The target is a bacterial polymer-forming cytoskeletal protein.

Target sequence: MSRIDSSSPRTAMITDQVEIKGTLAFDGSLEFNGIFEGEIISQGTLTIGSEAVIKAEIQAAKVIIRGKVQGNIIATESVEVCDKAELFGDVQTAKFIVAEAAVFRGRSDPIDGKSAAPEFAPVFRRLTPAPKSR

Starting minibinder sequence: GRWIPVIRQIFPDAEGGIEVEIRRLSREVTPEGRIREDHVIRITDLESGEVFTIRLTHESNAEIVVRQASPNTVVLEARQQ

Co-folded model of the target and the binder:
Amino acid sequence: MSRIDSSSPRTAMITDQVEIKGTLAFDGSLEFNGIFEGEIISQGTLTIGSEAVIKAEIQAAKVIIRGKVQGNIIATESVEVCDKAELFGDVQTAKFIVAEAAVFRGRSDPIDGKSAAPEFAPVFRRLTPAPKSR
Amino acid sequence: GRWIPVIRQIFPDAEGGIEVEIRRLSREVTPEGRIREDHVIRITDLESGEVFTIRLTHESNAEIVVRQASPNTVVLEARQQ
Repeated sequence: MSRIDSSSPRTAMITDQVEIKGTLAFDGSLEFNGIFEGEIISQGTLTIGSEAVIKAEIQAAKVIIRGKVQGNIIATESVEVCDKAELFGDVQTAKFIVAEAAVFRGRSDPIDGKSAAPEFAPVFRRLTPAPKSR
Repeated sequence: GRWIPVIRQIFPDAEGGIEVEIRRLSREVTPEGRIREDHVIRITDLESGEVFTIRLTHESNAEIVVRQASPNTVVLEARQQ
């Protein structure tokens, strides 16, 4: 009965229109709905909610963007820019997904140490993820 | 140092629940007159004993409060003071 495969509580942070400037570090899964400037560091999953406005350098395993982000992202597993989300900045990740109605402006590179990703280009609507493990 | 927790709350359920502890590691005034605070938030799954940690350093003059949104979801709310 209590043997649930979900192994961790989920945490959400809401800033209630208050801008937080600083450094946010966490493990596990965190959803952010608010206004943030600074750095975000995690070995887990960051979800940026649809009302969130983020100006930050981000390191995580997975990043799911439903809101607005300006800054560079290093995500060891994946970055997803959902419908109506906006990402301005460079992305380094193993898997990069950009939804049809998303806005992405920046470069993307693979995380695995070999440059198989496209070079810097001003505007991409959708990039093919092409990381391969070695 | 020795710090007193700002918040310590337990959200019990049939399997043990969730404990949230917020500690303020520092509080100082910046040259611009803003409050800079450094917090550690520890979320403990009381059934498994696993601890999840959030570190937040901010200049937002905001109070961090805790509530539970669902049996497996904790909400941290930054409120303007």

All structures here are computed, and every verdict on binding rests on a prediction about the interface rather than on a measurement.

## Round 1: A78Q

What does A78Q do? It makes a far poorer predicted binder. In the parent, the best design so far, Ala78 lies in strand 6, hydrogen-bonding backbone to backbone with target Ile14 and packing against Thr15 and Ile20. With glutamine, no reliable complex emerges, perhaps because a long polar side chain fits badly there.

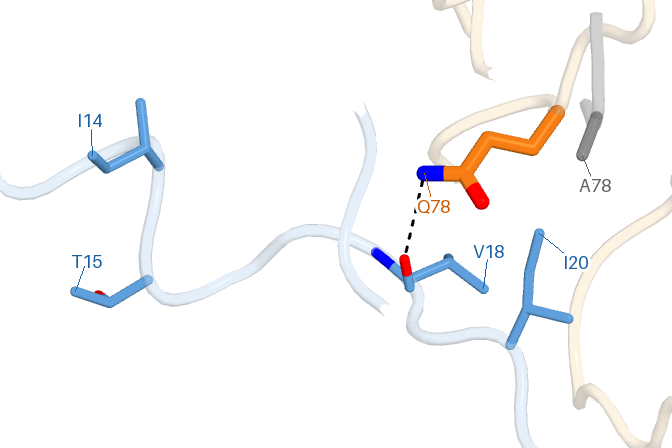
A78Q near target Ile14, Thr15, Val18 and Ile20, with the old side chain gray, the new one orange and target residues blue. Dashes in these pictures mark polar contacts in a single prediction; the description keeps to bonds found in a majority of the models.

## Round 2: S60P

How does S60P fare? The modelled interface deteriorates sharply. Ser60, in binder strand 4, hydrogen-bonds to the backbone of target Glu19 and Lys21 and touches Ile20. Proline has neither a hydroxyl nor a backbone NH to donate, which may be why the variant finds no convincing placement.

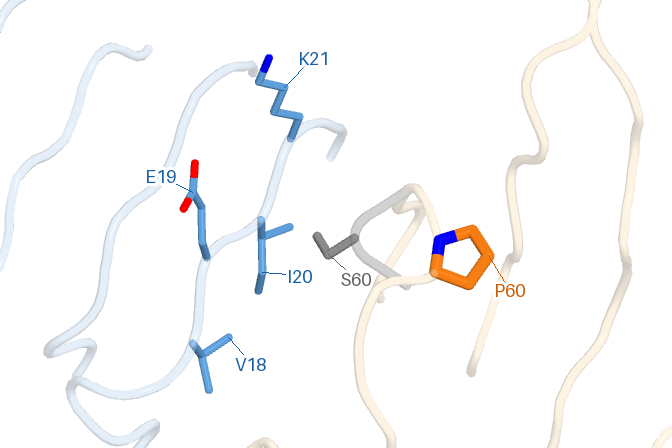
S60P beside target Val18, Glu19, Ile20 and Lys21.

## Round 3: T57E

And T57E, in the same strand? It is computed to be favorable, and the variant becomes the parent. Glutamate keeps threonine's backbone bond to target Thr23, but the binder shifts. Its Asp45 gains a salt bridge with target Arg10, and its Ile18 moves from Pro9 to Arg10, while some packing on target Thr11 and Ile20 is lost. The benefit may come from this rearrangement.

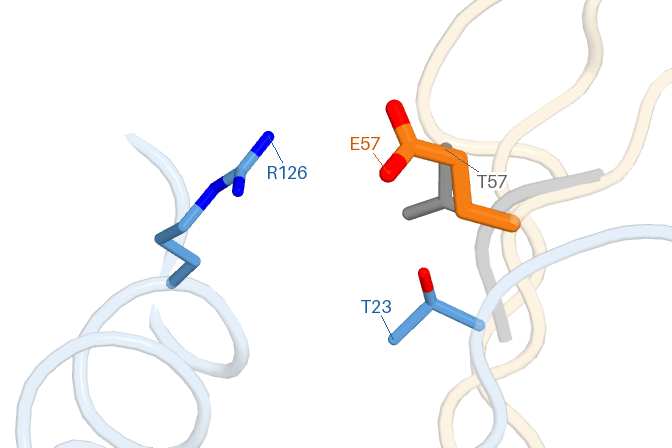
T57E with target Thr23 and Arg126, the old binder laid onto the new pose.

## Round 4: E15K and L76R

What comes of E15K with L76R? Together they are expected to hurt badly. Binder Glu15, in a loop, only grazes target Arg3, whereas Leu76 in strand 6 bonds to the backbone of target Met13 and Thr15 and packs on Ile14. The variant has no dependable pose. Putting a charge against Ile14 is a plausible cause, though the changes are not separated.

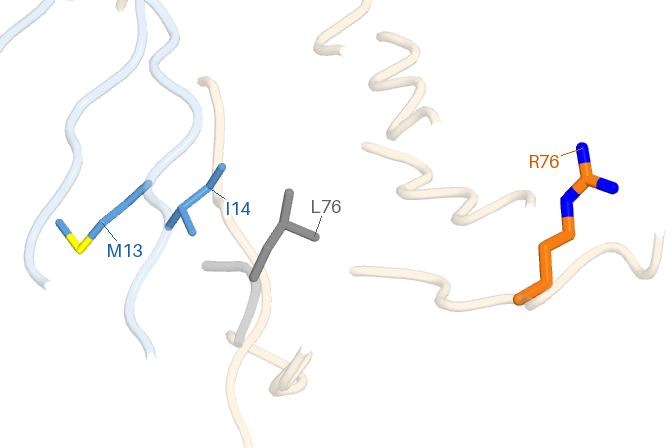
L76R near target Met13 and Ile14, the variant laid onto the parent's pose.

## Round 5: A78T

Where does A78T lead? To a much poorer predicted binder. Binder Ala78 now pairs with the backbone of target Thr15 and Gln17 and packs against Asp16 and Ile20. Threonine adds a branch and a hydroxyl, which this spot apparently cannot accommodate, and the binding mode becomes uncertain.

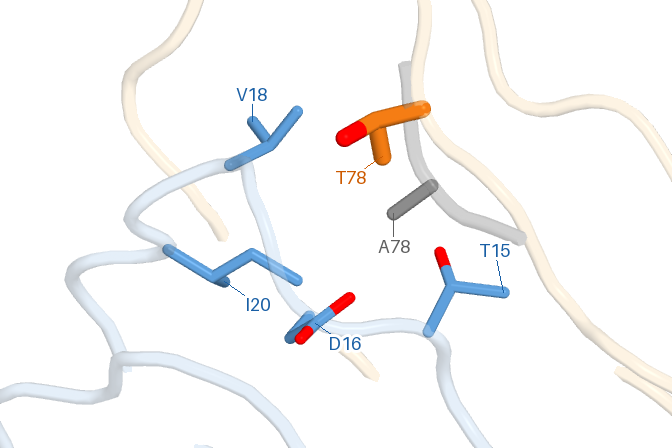
A78T among target Thr15, Asp16, Val18 and Ile20.

## Round 6: T73S

Does T73S matter? The predicted outcome is essentially unchanged, and the parent stays. Either residue in binder strand 6 merely brushes target Thr11, so the lost methyl group seems to contribute little. Elsewhere contacts are traded, with binder Phe52 reaching target Leu30 as binder Ile54 leaves it.

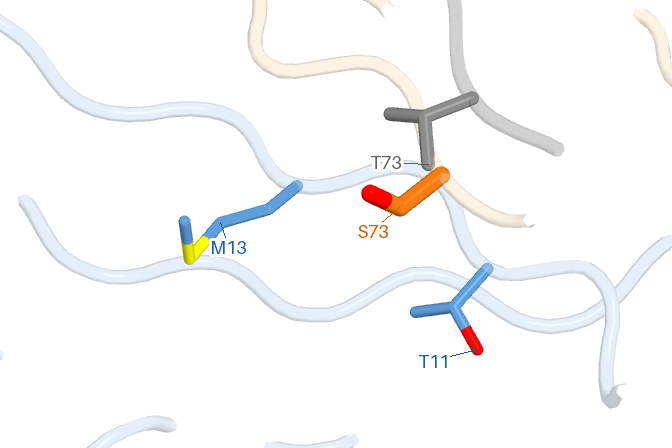
T73S near target Thr11 and Met13.

## Round 7: A78I

What about A78I? It is computed to be unfavorable. Binder Ile78 still packs on target Ile20 but loses alanine's backbone bonds, and binder Glu77 ends up near the like-charged target Asp16. Isoleucine costs less than glutamine or threonine, so size cannot be the whole story. The site seems to prefer a residue both small and nonpolar.

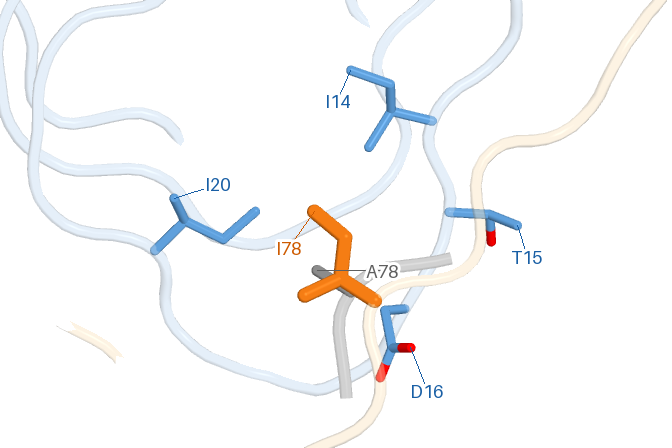
A78I with target Ile14, Thr15, Asp16 and Ile20.

## Round 8: L56V

What follows from L56V? The modelled interface deteriorates severely. Leu56, in binder strand 4, packs against target Ile20 and Leu24, and with valine no credible complex forms. Valine is also hydrophobic, but it is shorter and branches nearer the backbone, so it probably cannot fill the same space.

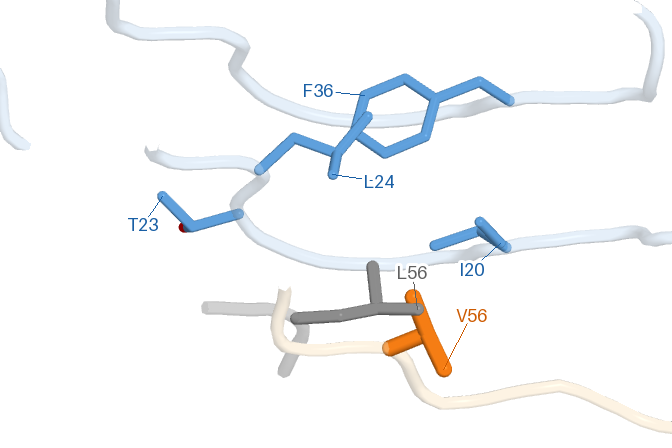
L56V among target Ile20, Thr23, Leu24 and Phe36.

## Round 9: L76N

How does L76N turn out? It gives a far poorer predicted binder, with no settled pose. Asparagine is close to leucine in size and could in principle keep the backbone bonds to target Met13 and Thr15. This single change therefore suggests that the parent depends on nonpolar packing against target Ile14.

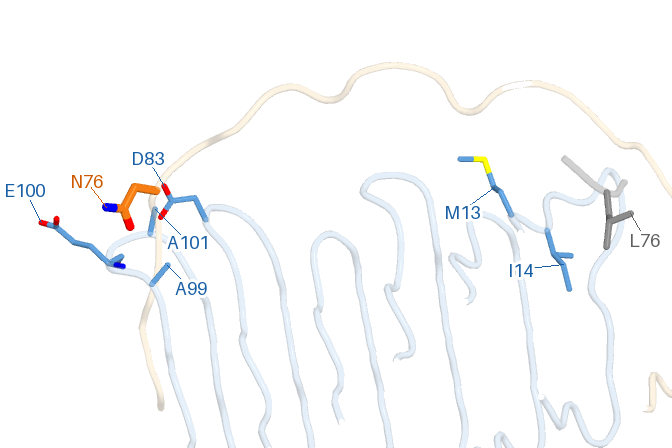
L76N with target Met13, Ile14, Asp83, Ala99, Glu100 and Ala101, the variant laid onto the parent's pose.

## Round 10: E15F and L76Y

What happens with E15F and L76Y? The pair is expected to hurt. Neither aromatic residue holds a steady target contact, so Leu76's bonds and packing vanish. The binder shifts, losing its salt bridge to target Arg10 while its Val6 and Ile7 reach target Ile20 and Leu24. Tyrosine may be too bulky for leucine's place, but either change could be responsible.

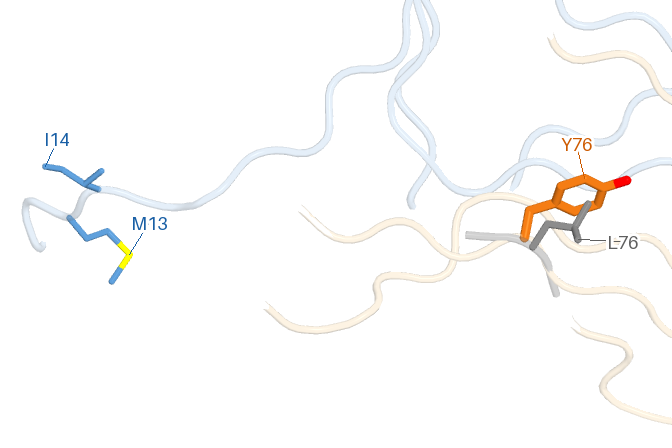
L76Y with target Met13 and Ile14.

## Round 11: E15L and N72G

And E15L with N72G? Here the modelled interface deteriorates. Binder Asn72, in a loop, has a backbone bond to target Thr11 that glycine does not keep, and Leu15 makes no lasting contact. Again the binder moves, giving up the Arg10 salt bridge as its Val6 meets target Phe32 and Asn33. Glycine's flexibility might loosen the loop, though its effect is not isolated.

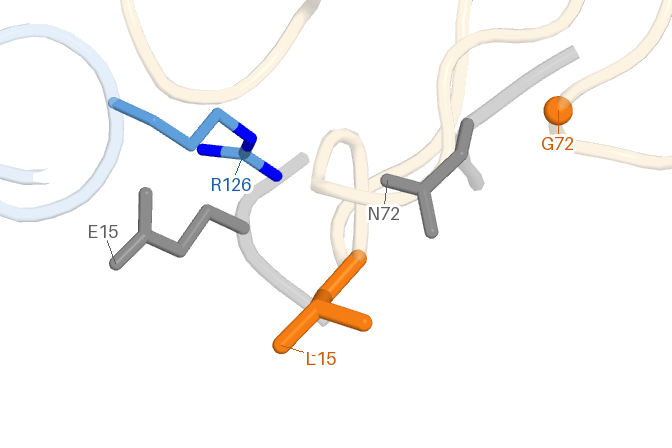
N72G and E15L with target Arg126, the old binder laid onto the new pose.

## Round 12: E77D

What is the effect of E77D? It is computed to be strongly unfavorable. Glu77, in binder strand 6, rests against target Thr15 and Gln17, while the aspartate variant cannot be placed reliably. The charge is the same, so the likely causes are aspartate's shorter reach and its lower tendency to form strands.

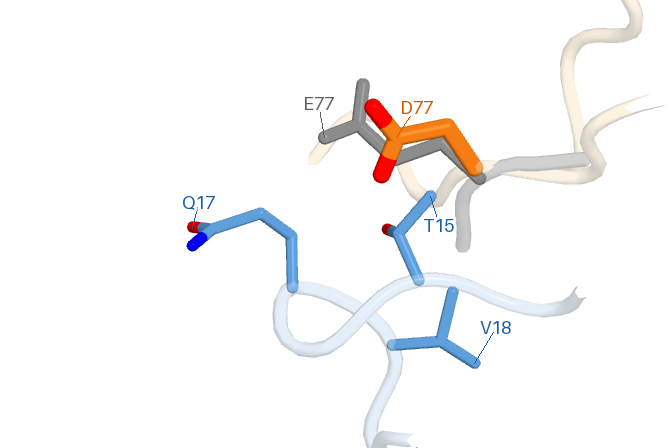
E77D beside target Thr15, Gln17 and Val18.

## Round 13: S70Q and L76E

How do S70Q and L76E fare together? They make a much poorer predicted binder, without a trustworthy pose. Ser70, in binder strand 5, has only a glancing contact with target Arg10. Suspicion falls more on replacing Leu76 with a charge beside target Ile14, since asparagine alone there is similarly damaging.

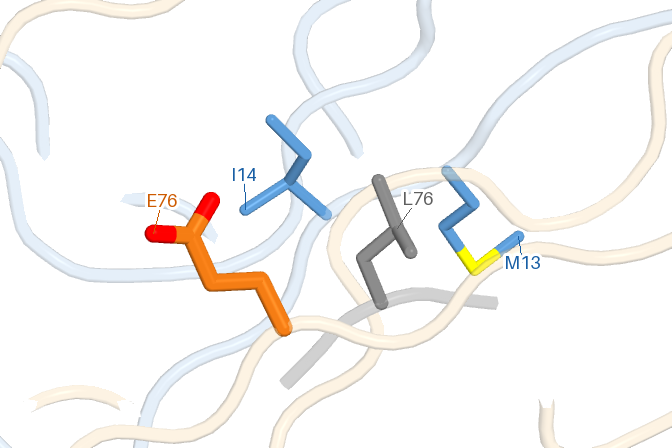
L76E near target Met13 and Ile14, the variant laid onto the parent's pose.

## Round 14: E59Q and Q80N

What do E59Q and Q80N bring? The modelled interface holds about level, and the parent is retained. Binder Gln59 keeps glutamate's backbone bond to target Lys21, suggesting that the charge is dispensable. In strand 6, Asn80 packs on target Val18, which Gln80 only skims, with no evident net gain.

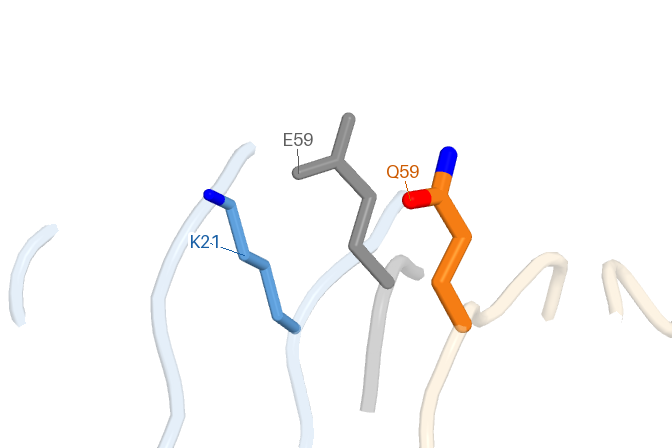
E59Q beside target Lys21.

## Round 15: F52M and L56I

What about F52M with L56I, both in strand 4? They are expected to hurt greatly. In the parent, Phe52 lies against target Arg10, and Leu56 against Ile20 and Leu24. The variant has no well-defined pose. Isoleucine branches early, as valine does, hinting that leucine's shape matters, although methionine may share the blame.

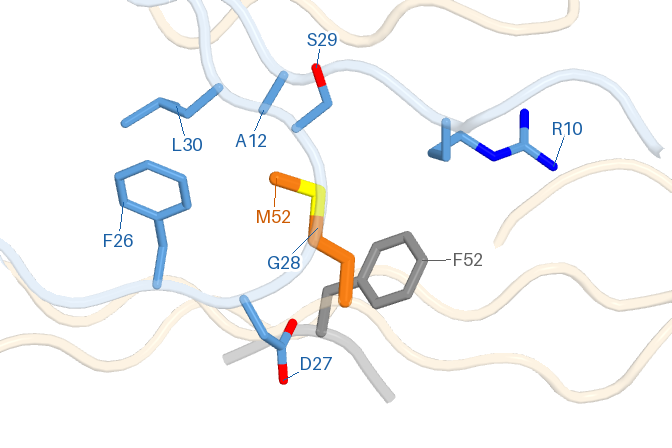
F52M with target Arg10, Ala12 and the stretch from Phe26 to Leu30.

## Round 16: F52L

What does F52L do on its own? It yields a poorer predicted binder. Leucine gives up the ring's packing on target Arg10 and makes only faint contacts, including Pro9 and Asp27. The binder shifts, and its Pro71 and Asn72 lose hydrogen bonds to target Arg10 and Thr11. The ring may help steady this particular arrangement.

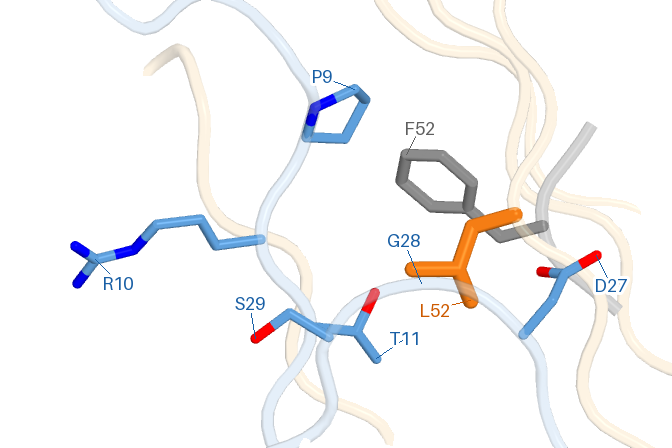
F52L near target Pro9 to Thr11 and Asp27 to Ser29.

## Round 17: A14P

How does A14P play out? The modelled interface improves, and this variant is the new parent. Neither residue in this binder loop steadily touches the target. The pose shifts and sheds contacts, including binder Leu76's packing on target Ile14, so contacts do not explain the gain. Proline may stiffen the loop.

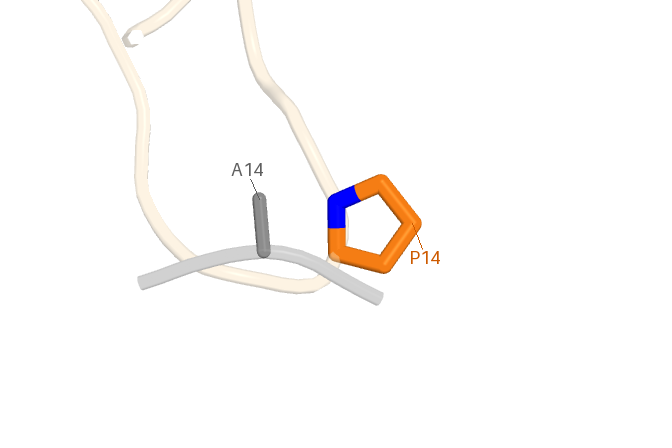
A14P, the old binder laid onto the new pose, with no target residue close enough to draw.

## Round 18: Q9I and F52S

What results from Q9I with F52S? A far better predicted binder, so both changes are kept. In strand 1, Gln9 has no steady target contact, but Ile9 packs against target Leu30 and Phe32. Binder Phe52 by now only skirts target Asp27 and Gly28, and serine similarly grazes Asp27, so the ring may have become expendable. The binder adopts a different pose, with strand 1 paired along the target. The new hydrophobic packing is an appealing explanation, but neither change is tested alone.

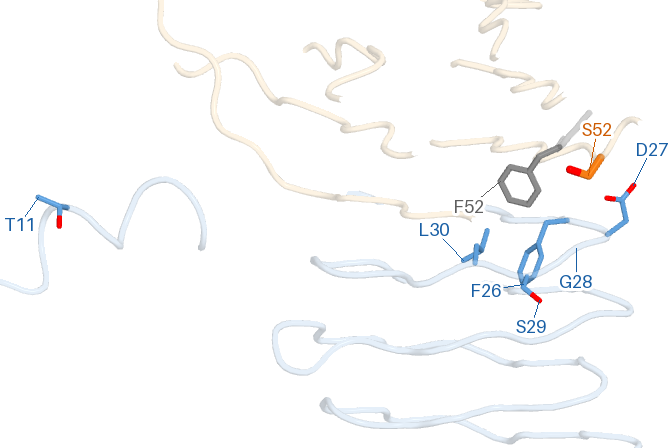
F52S with target Thr11 and the stretch from Phe26 to Leu30.

## What the target wants

The best design carries T57E, A14P, Q9I and F52S. It is a far better predicted binder than the start, and its interface is modelled with confidence.

Final sequence: GRWIPVIRIIFPDPEGGIEVEIRRLSREVTPEGRIREDHVIRITDLESGEVSTIRLEHESNAEIVVRQASPNTVVLEARQQ

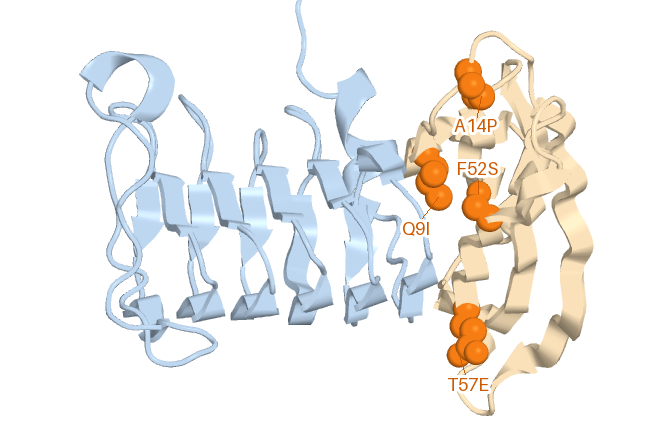
The final complex, with the target pale blue, the binder pale orange and side chains that differ from the start as orange spheres.

The predictions favor two binder strands that pair with the target's backbone. In strand 4, Thr53, Arg55, Glu57 and Glu59 bond to target Asp27, Ala25, Thr23 and Lys21, and Ser60 and Asn61 continue onto Glu19. In strand 1, Val6, Arg8 and Ile10 bond to target Ile35, Asn33 and Glu31. Binder Arg34 adds a salt bridge to target Glu19.

They also favor aliphatic side chains on the target's hydrophobic residues: binder Ile7 on Ile20 and Phe32, Ile9 on Leu30 and Phe32, Ile54 on Phe26 and Leu30, and Leu56 on Leu24 and Phe36. Position 59, which pairs through its backbone, appears to accept glutamate or glutamine.

The predictions argue against proline at binder position 60, early-branching residues at 56, larger or polar residues at 78, aspartate at 77 and polar or charged residues at 76. Those warnings come from earlier poses, however. Leu76 is no longer among the final contacts, so what a position needs can depend on how the binder sits.